Interviewer: The target is a DUF7660 domain-containing protein from Nonomuraea glycinis: MDLVTDTERIVTREDLANFVAALAAAADSPEVDEWENNNLPRFLDGLSGWLYGMRGYFVNQGLNEPEQPSWKLVGEMLAAATLYE

The starting antibody Fv is: VH: EVKLVESGGGLGQPGGSLRLSCATSGFKFSTANMNWARQPPGKALEWLGFIFQFGPILTTEYSASVKGRFTISRDNSQGILYLQMNTLRAEDSATYYCARKKRRALLYWGQGTSVTVSS VL: DVLMTQTPLSLPVSLGDQASISCRFSQSLDETVLKSILEWYLQKSGQSPKLLIYKASNRASGVPDRFSGSGSGTDFTLKISRVEAEDLGVYYCFQSLYETSTFGGGTKLEIK

Computed backbone of the complex, before any changes:
Amino acid sequence: MDLVTDTERIVTREDLANFVAALAAAADSPEVDEWENNNLPRFLDGLSGWLYGMRGYFVNQGLNEPEQPSWKLVGEMLAAATLYE
Amino acid sequence: EVKLVESGGGLGQPGGSLRLSCATSGFKFSTANMNWARQPPGKALEWLGFIFQFGPILTTEYSASVKGRFTISRDNSQGILYLQMNTLRAEDSATYYCARKKRRALLYWGQGTSVTVSS
Amino acid sequence: DVLMTQTPLSLPVSLGDQASISCRFSQSLDETVLKSILEWYLQKSGQSPKLLIYKASNRASGVPDRFSGSGSGTDFTLKISRVEAEDLGVYYCFQSLYETSTFGGGTKLEIK
Repeated sequence: MDLVTDTERIVTREDLANFVAALAAAADSPEVDEWENNNLPRFLDGLSGWLYGMRGYFVNQGLNEPEQPSWKLVGEMLAAATLYE
Repeated sequence: EVKLVESGGGLGQPGGSLRLSCATSGFKFSTANMNWARQPPGKALEWLGFIFQFGPILTTEYSASVKGRFTISRDNSQGILYLQMNTLRAEDSATYYCARKKRRALLYWGQGTSVTVSS
Repeated sequence: DVLMTQTPLSLPVSLGDQASISCRFSQSLDETVLKSILEWYLQKSGQSPKLLIYKASNRASGVPDRFSGSGSGTDFTLKISRVEAEDLGVYYCFQSLYETSTFGGGTKLEIK
């Protein structure tokens, strides 16, 4: 799966659900070997680290951090959690 | 196998600029969390900032001591990390290190490159 | 930035001594969160820093079991049960909680 392209397609809750299903399939395949965070403890640690450190993501786009995440932002943080260290 | 090699250090002038490079090999650079730190002679280590990227998602942040003066960037095709140092000050004199963060730790470090800012 | 106070700044020892180095966070933060992001590094003279302890208490690969880390509240400790010559150098605590990270002020472990 192409994490960048797939997160860009997320608009609705159903889009996010489809993305997460694809992510789960990737986790259960050899593709998971490309993830830095390829087990549950590492993935949750990566997600936590991204959430603590993601202010720069908005600043680099010239945006304010939203009060509530969009479905796309939820997909993006899950995608980031596979790699963020 | 993981290698980080800093270069571009040397003598700078107050108010001037220098650009440091960190050549990398032995890992997937394009999604690595890359960091800069420095150490003035005889002084403590100081973390300077980091850069992380996947696709269009780019996150950077800097320590208060260099924010607004220094910029971290990367060339993913060449596997090179950069530190652009503007508005140099005498207190920027230090050995500069690049480091790769892995599992929250700065696990791999370069040898460092020396910067001296004279008055 | 999150600030840490590292003590002592200099720790003179004889070989074989126990050594204890402290790192205290300036902010009132959750202990479990702090344990997840606290690390210890050793920098020997003329060398780059090397990771010793991650997540407050886990030894990095190749680090001898005479090194141990612990913590309570916002106070964290690195202990060396029997100092050897190869352990001499400057020790740093390090935190990576938010978007900015900080090193402690360092502790020089040196012979009396």

Where do they meet?

Designer: Heavy CDR-H2 covers a largely hydrophobic helical patch including target Trp50, Ala79, Ala80 and Leu83. The basic CDR-H3 faces target Glu36, Arg42, Asp45 and Glu85, while light CDR-L3 meets target Tyr52 and Arg55. Numbering is sequential along each chain. All structures and binding effects here are predictions, with nothing made or measured.

Interviewer: How does the opening round go, with light tyrosine 98 to serine?

Designer: It ties with the start in silico, so the start remains the current lead. Serine gives up most of the ring's packing against target Tyr52, suggesting that this contact contributes little.

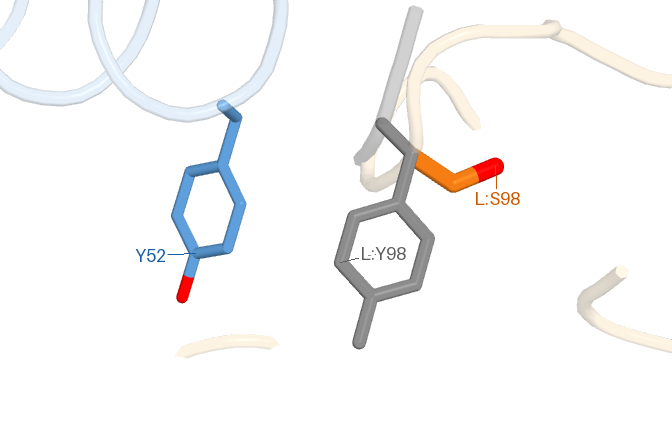
Light tyrosine 98 to serine beside target Tyr52, with the old side chain gray, the new one orange and target residues blue. Only one of the repeated predictions is pictured each time, with dashes for its possible hydrogen bonds; the text goes by what most predictions agree on, which may be fewer bonds.

Interviewer: What about heavy leucine 58 to valine with heavy lysine 101 to threonine?

Designer: Binding is about as likely, by the model, and neither change is kept. Heavy Val58 still hydrogen-bonds to target Asn60 through its backbone. Heavy Thr101 only grazes target Glu85, where lysine packed, but heavy Lys102 gains a salt bridge there, perhaps compensating.

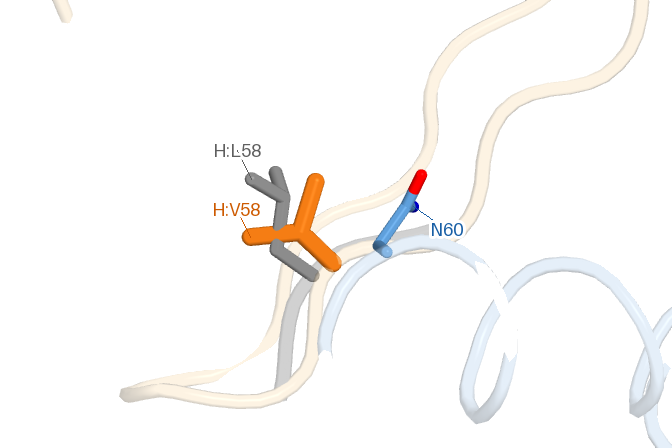
Heavy leucine 58 to valine, with target Asn60.

Interviewer: And heavy arginine 103 to glutamate, plus light serine 36 to arginine?

Designer: This pair outperforms the start in silico and becomes the current lead. Heavy Arg103 sat near the like charge of target Arg42; glutamate packs against that residue and keeps the backbone bond to target Glu85. In CDR-L1, serine had no steady contact, whereas light Arg36 forms a salt bridge with target Asp45 as heavy Arg104 loses its own. Better charge matching probably helps, though the credit cannot be divided.

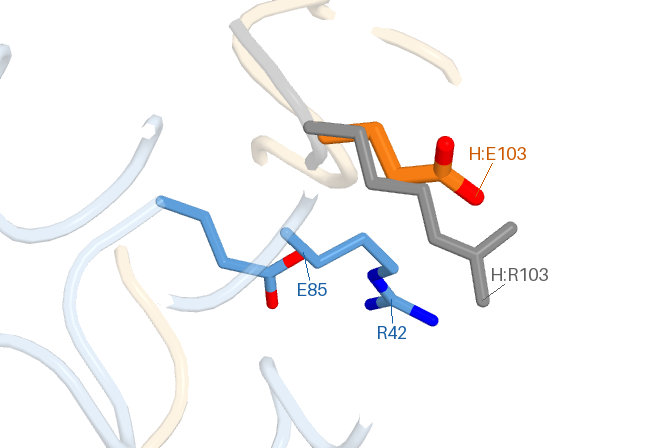
Heavy arginine 103 to glutamate, with target Arg42 and Glu85.

Interviewer: Next come heavy phenylalanine 54 to serine and light tyrosine 98 to phenylalanine.

Designer: They underperform the current lead in silico and are dropped. Heavy Phe54 lay against target Val4, Trp50, Ala79 and Ala80, a patch that small, polar serine hardly reaches. Light Phe98 still rests on target Tyr52, so the lost heavy-chain packing is the likelier cause.

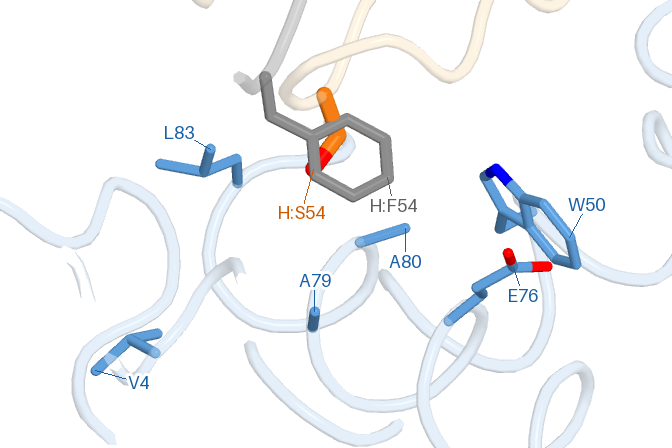
Heavy phenylalanine 54 to serine, with target Val4, Trp50, Ala79 and Ala80.

Interviewer: What follows from heavy phenylalanine 52 to aspartate and heavy isoleucine 57 to tyrosine?

Designer: The design is far less likely to bind, by the model. Heavy Phe52 covered target Trp50, Leu83 and Tyr84; aspartate merely brushes the last and brings charge to a greasy surface. Heavy position 57 trades target Tyr57 and Glu76 for packing on Gln61 and a hydrogen bond to Glu8. Either change could contribute.

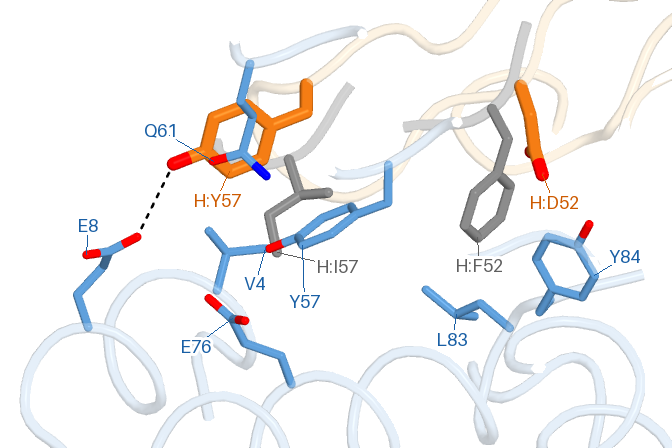
Heavy phenylalanine 52 to aspartate and isoleucine 57 to tyrosine, with target Glu8, Gln61, Leu83 and Tyr84.

Interviewer: How about heavy arginine 104 to alanine?

Designer: It underperforms in silico, so arginine stays. Alanine retains a backbone bond to target Glu85 but loses arginine's packing and additional hydrogen bond there. The long, basic side chain apparently suits this acidic end of the target.

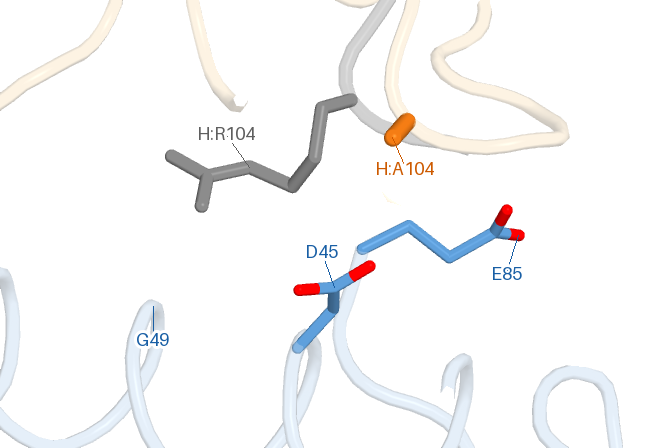
Heavy arginine 104 to alanine, with target Asp45 and Glu85.

Interviewer: Now heavy asparagine 33 to threonine, with heavy phenylalanine 54 to tyrosine?

Designer: By the model, this design is more likely to bind, and it takes over as the current lead. In CDR-H1, asparagine only skimmed target Tyr84 and Glu85, while threonine packs on Glu85 and hydrogen-bonds to its backbone. Heavy Tyr54 keeps a ring against target Val4 and Ala79, exchanging Trp50 and Ala80 for Leu83. The added bond may help, but neither change is isolated.

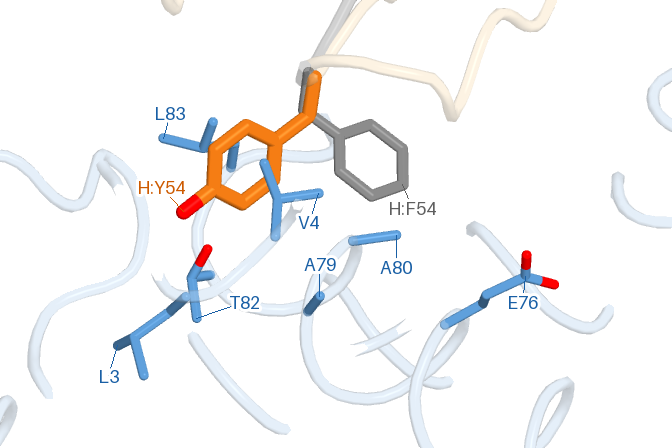
Heavy phenylalanine 54 to tyrosine, with target Val4, Ala79 and Leu83.

Interviewer: What do heavy threonine 59 to isoleucine and light tyrosine 98 to phenylalanine do?

Designer: Together they underperform in silico and are set aside. Isoleucine packs against target Trp50, Tyr57 and Tyr84, where threonine made little contact, and light Phe98 retains target Tyr52. Heavy Arg104 loses packing on target Glu85, but the contacts offer no clear explanation.

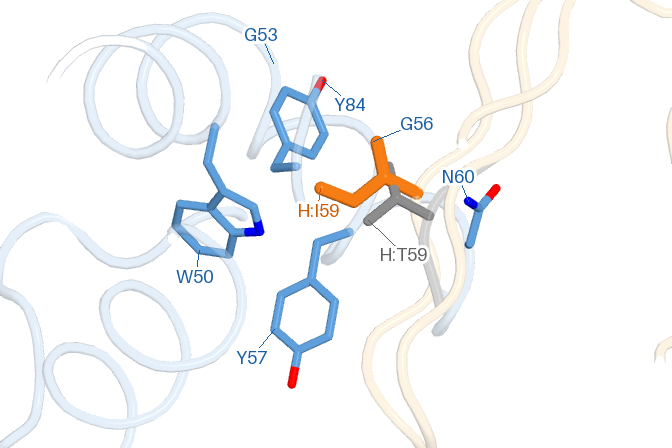
Heavy threonine 59 to isoleucine, with target Trp50, Tyr57 and Tyr84.

Interviewer: And heavy tyrosine 54 to isoleucine, alongside light tyrosine 98 to isoleucine?

Designer: That round is level in silico, and the current lead stands. Heavy Ile54 keeps target Ala79 and Leu83 and swaps Val4 for Leu3 and Thr5, so nonpolar bulk may substitute for a ring. Light Ile98 leaves target Tyr52 for Gly49 and Tyr84.

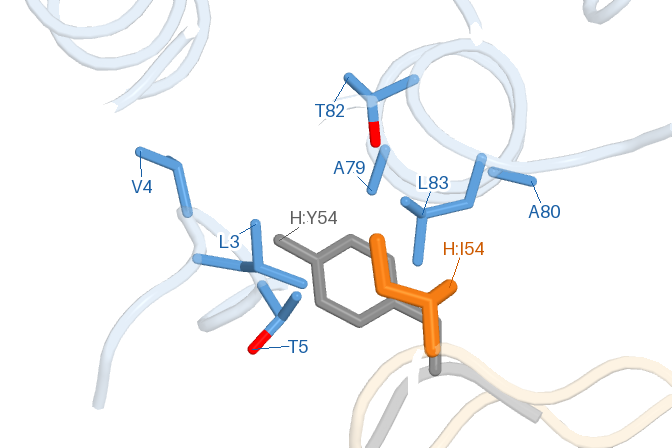
Heavy tyrosine 54 to isoleucine, with target Leu3, Thr5, Ala79 and Leu83.

Interviewer: What happens with heavy leucine 58 to proline?

Designer: It outperforms the current lead in silico and replaces it. Leucine was scarcely touching target Tyr57; proline makes a backbone hydrogen bond to target Asn60. Heavy Phe52 regains target Trp50, and heavy Tyr54 now hydrogen-bonds to target Thr7 and the Leu3 backbone. Proline restricts the backbone, so it may hold CDR-H2 in a favorable shape.

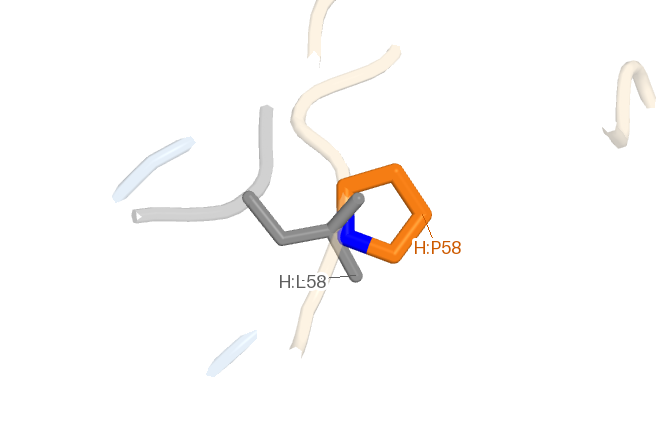
Heavy leucine 58 to proline, with no target residue close enough to draw.

Interviewer: Then heavy threonine 33 to valine and heavy isoleucine 57 to arginine?

Designer: The pair underperforms by a wide margin in silico. Valine still packs on target Glu85 but has no hydroxyl to bond with its backbone. Arginine finds no steady partner where isoleucine lay against target Asn60 and Gln61, and heavy Pro58 loses its bond too. Both changes plausibly cost something.

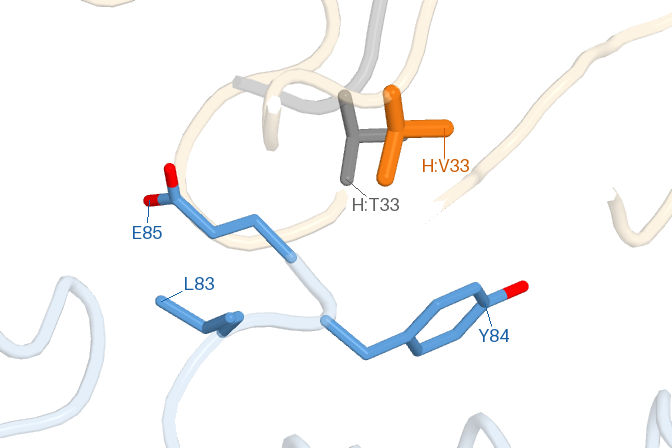
Heavy threonine 33 to valine, with target Tyr84 and Glu85.

Interviewer: Where do heavy phenylalanine 50 to isoleucine and heavy tyrosine 54 to phenylalanine leave things?

Designer: Binding becomes much less likely, by the model. Heavy Ile50 loses the ring's contact with target Tyr84. Heavy Phe54 still packs but cannot hydrogen-bond to target Leu3 or Thr7. Earlier leads carried phenylalanine at 54, which casts some suspicion on position 50 without settling it.

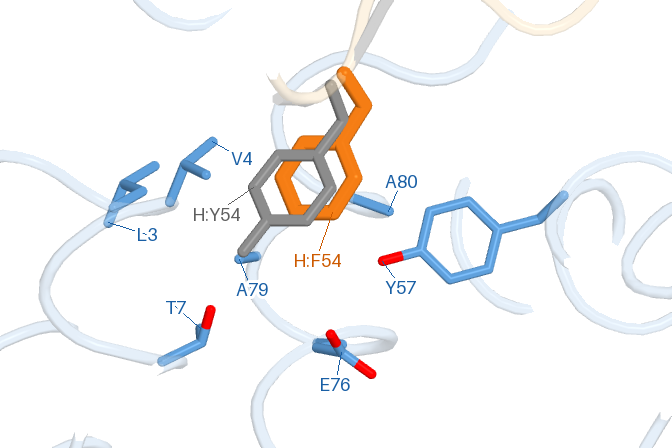
Heavy tyrosine 54 to phenylalanine, with target Leu3, Val4, Thr7 and Ala79.

Interviewer: What of heavy phenylalanine 52 to leucine with light arginine 36 to histidine?

Designer: This design falls far behind in silico. The model cannot place it confidently, so there are no new contacts to interpret. The replaced ring covered target Trp50, Ala80, Leu83 and Tyr84, and the arginine paired with target Asp45. Smaller leucine and mostly neutral histidine may weaken two anchors at once.

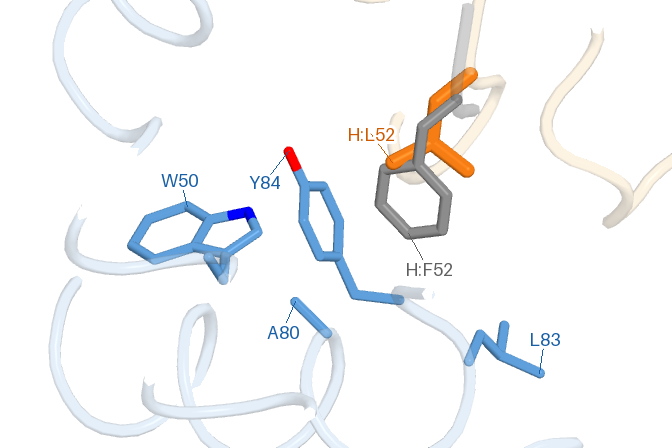
Heavy phenylalanine 52 to leucine, with target Trp50, Ala80, Leu83 and Tyr84.

Interviewer: How do heavy glycine 55 to serine and heavy lysine 102 to arginine fare?

Designer: They are neither more nor less likely to bind, by the model, and are not kept. Serine packs on target Val4, which glycine only grazed. Arginine keeps the salt bridge to target Glu36 and adds one to Glu85, but remains near positive Arg42. Heavy Tyr54 loses both hydrogen bonds, possibly offsetting the gains.

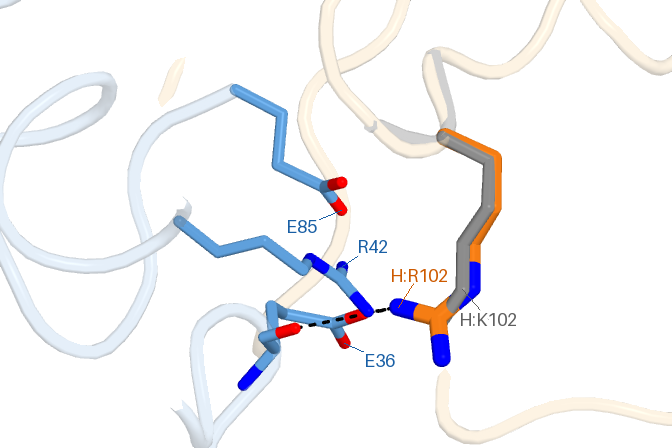
Heavy lysine 102 to arginine, with target Glu36, Arg42 and Glu85.

Interviewer: And heavy tyrosine 54 to asparagine with heavy glycine 55 to isoleucine?

Designer: In silico, they underperform severely. Asparagine bonds to the backbone of target Ala79 and touches Leu83 but abandons Leu3, Val4, Thr7 and Glu76. Isoleucine reaches target Tyr57, yet replacing flexible glycine may strain the loop, and heavy Thr59 loses packing on target Trp50 and Gly56.

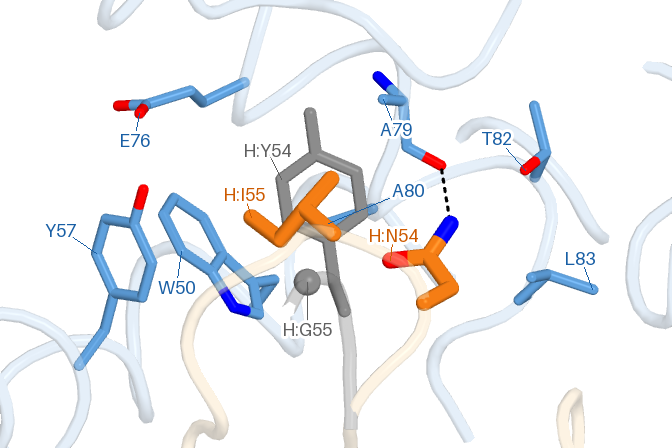
Heavy tyrosine 54 to asparagine and glycine 55 to isoleucine, with target Tyr57, Ala79 and Leu83.

Interviewer: What about heavy phenylalanine 52 to asparagine and heavy tyrosine 54 to phenylalanine?

Designer: The model finds this design far less likely to bind. Of the ring's four partners, heavy Asn52 keeps only a faint touch on target Tyr84. Heavy Phe54 shifts onto target Ala80, Leu83 and Tyr84, without tyrosine's hydrogen bonds. It apparently cannot make up for the vacated position.

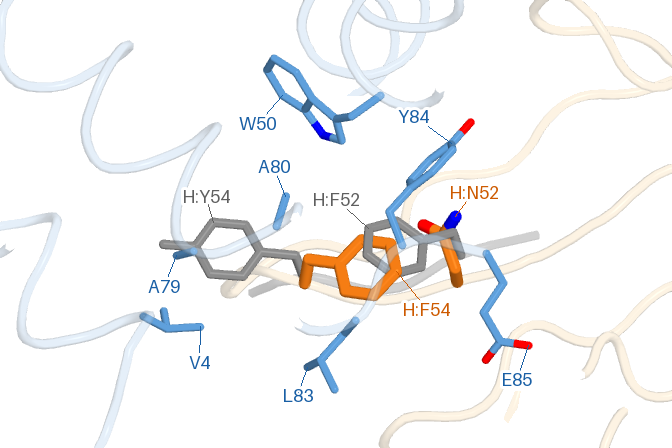
Heavy phenylalanine 52 to asparagine and tyrosine 54 to phenylalanine, with target Trp50, Ala80, Leu83 and Tyr84.

Interviewer: Which design is best overall?

Designer: The one carrying heavy Thr33, Tyr54, Pro58 and Glu103 with light Arg36. It far outperforms the start in silico, with a confidently predicted interface.

Its sequence is: VH: EVKLVESGGGLGQPGGSLRLSCATSGFKFSTATMNWARQPPGKALEWLGFIFQYGPIPTTEYSASVKGRFTISRDNSQGILYLQMNTLRAEDSATYYCARKKERALLYWGQGTSVTVSS VL: DVLMTQTPLSLPVSLGDQASISCRFSQSLDETVLKRILEWYLQKSGQSPKLLIYKASNRASGVPDRFSGSGSGTDFTLKISRVEAEDLGVYYCFQSLYETSTFGGGTKLEIK

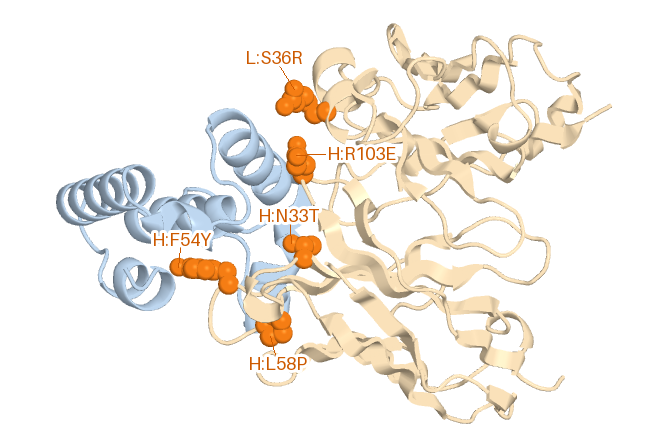
The final complex, with the target pale blue, the binder pale orange and side chains differing from the start as orange spheres.

Interviewer: So what does this target want from a binder?

Designer: The predictions favor a hydrophobic CDR-H2: heavy Phe52 over target Trp50, Ala80, Leu83 and Tyr84, heavy Phe50 beside it, and tyrosine or comparable nonpolar bulk at heavy 54. Heavy Pro58 seems to help shape that loop, with heavy Ile57 packed alongside.

They also favor matched charges, with heavy Glu103 by target Arg42, light Arg36 by target Asp45, and a basic heavy 102 by target Glu36. Heavy Thr33 and Arg104 hold target Glu85, while light 98 looks more forgiving.

They argue against small polar residues at heavy 54, trimming heavy Arg104, and replacing heavy Phe50, Phe52 or Ile57, although most of that evidence comes from paired changes. Extra contacts alone do not guarantee better predicted binding.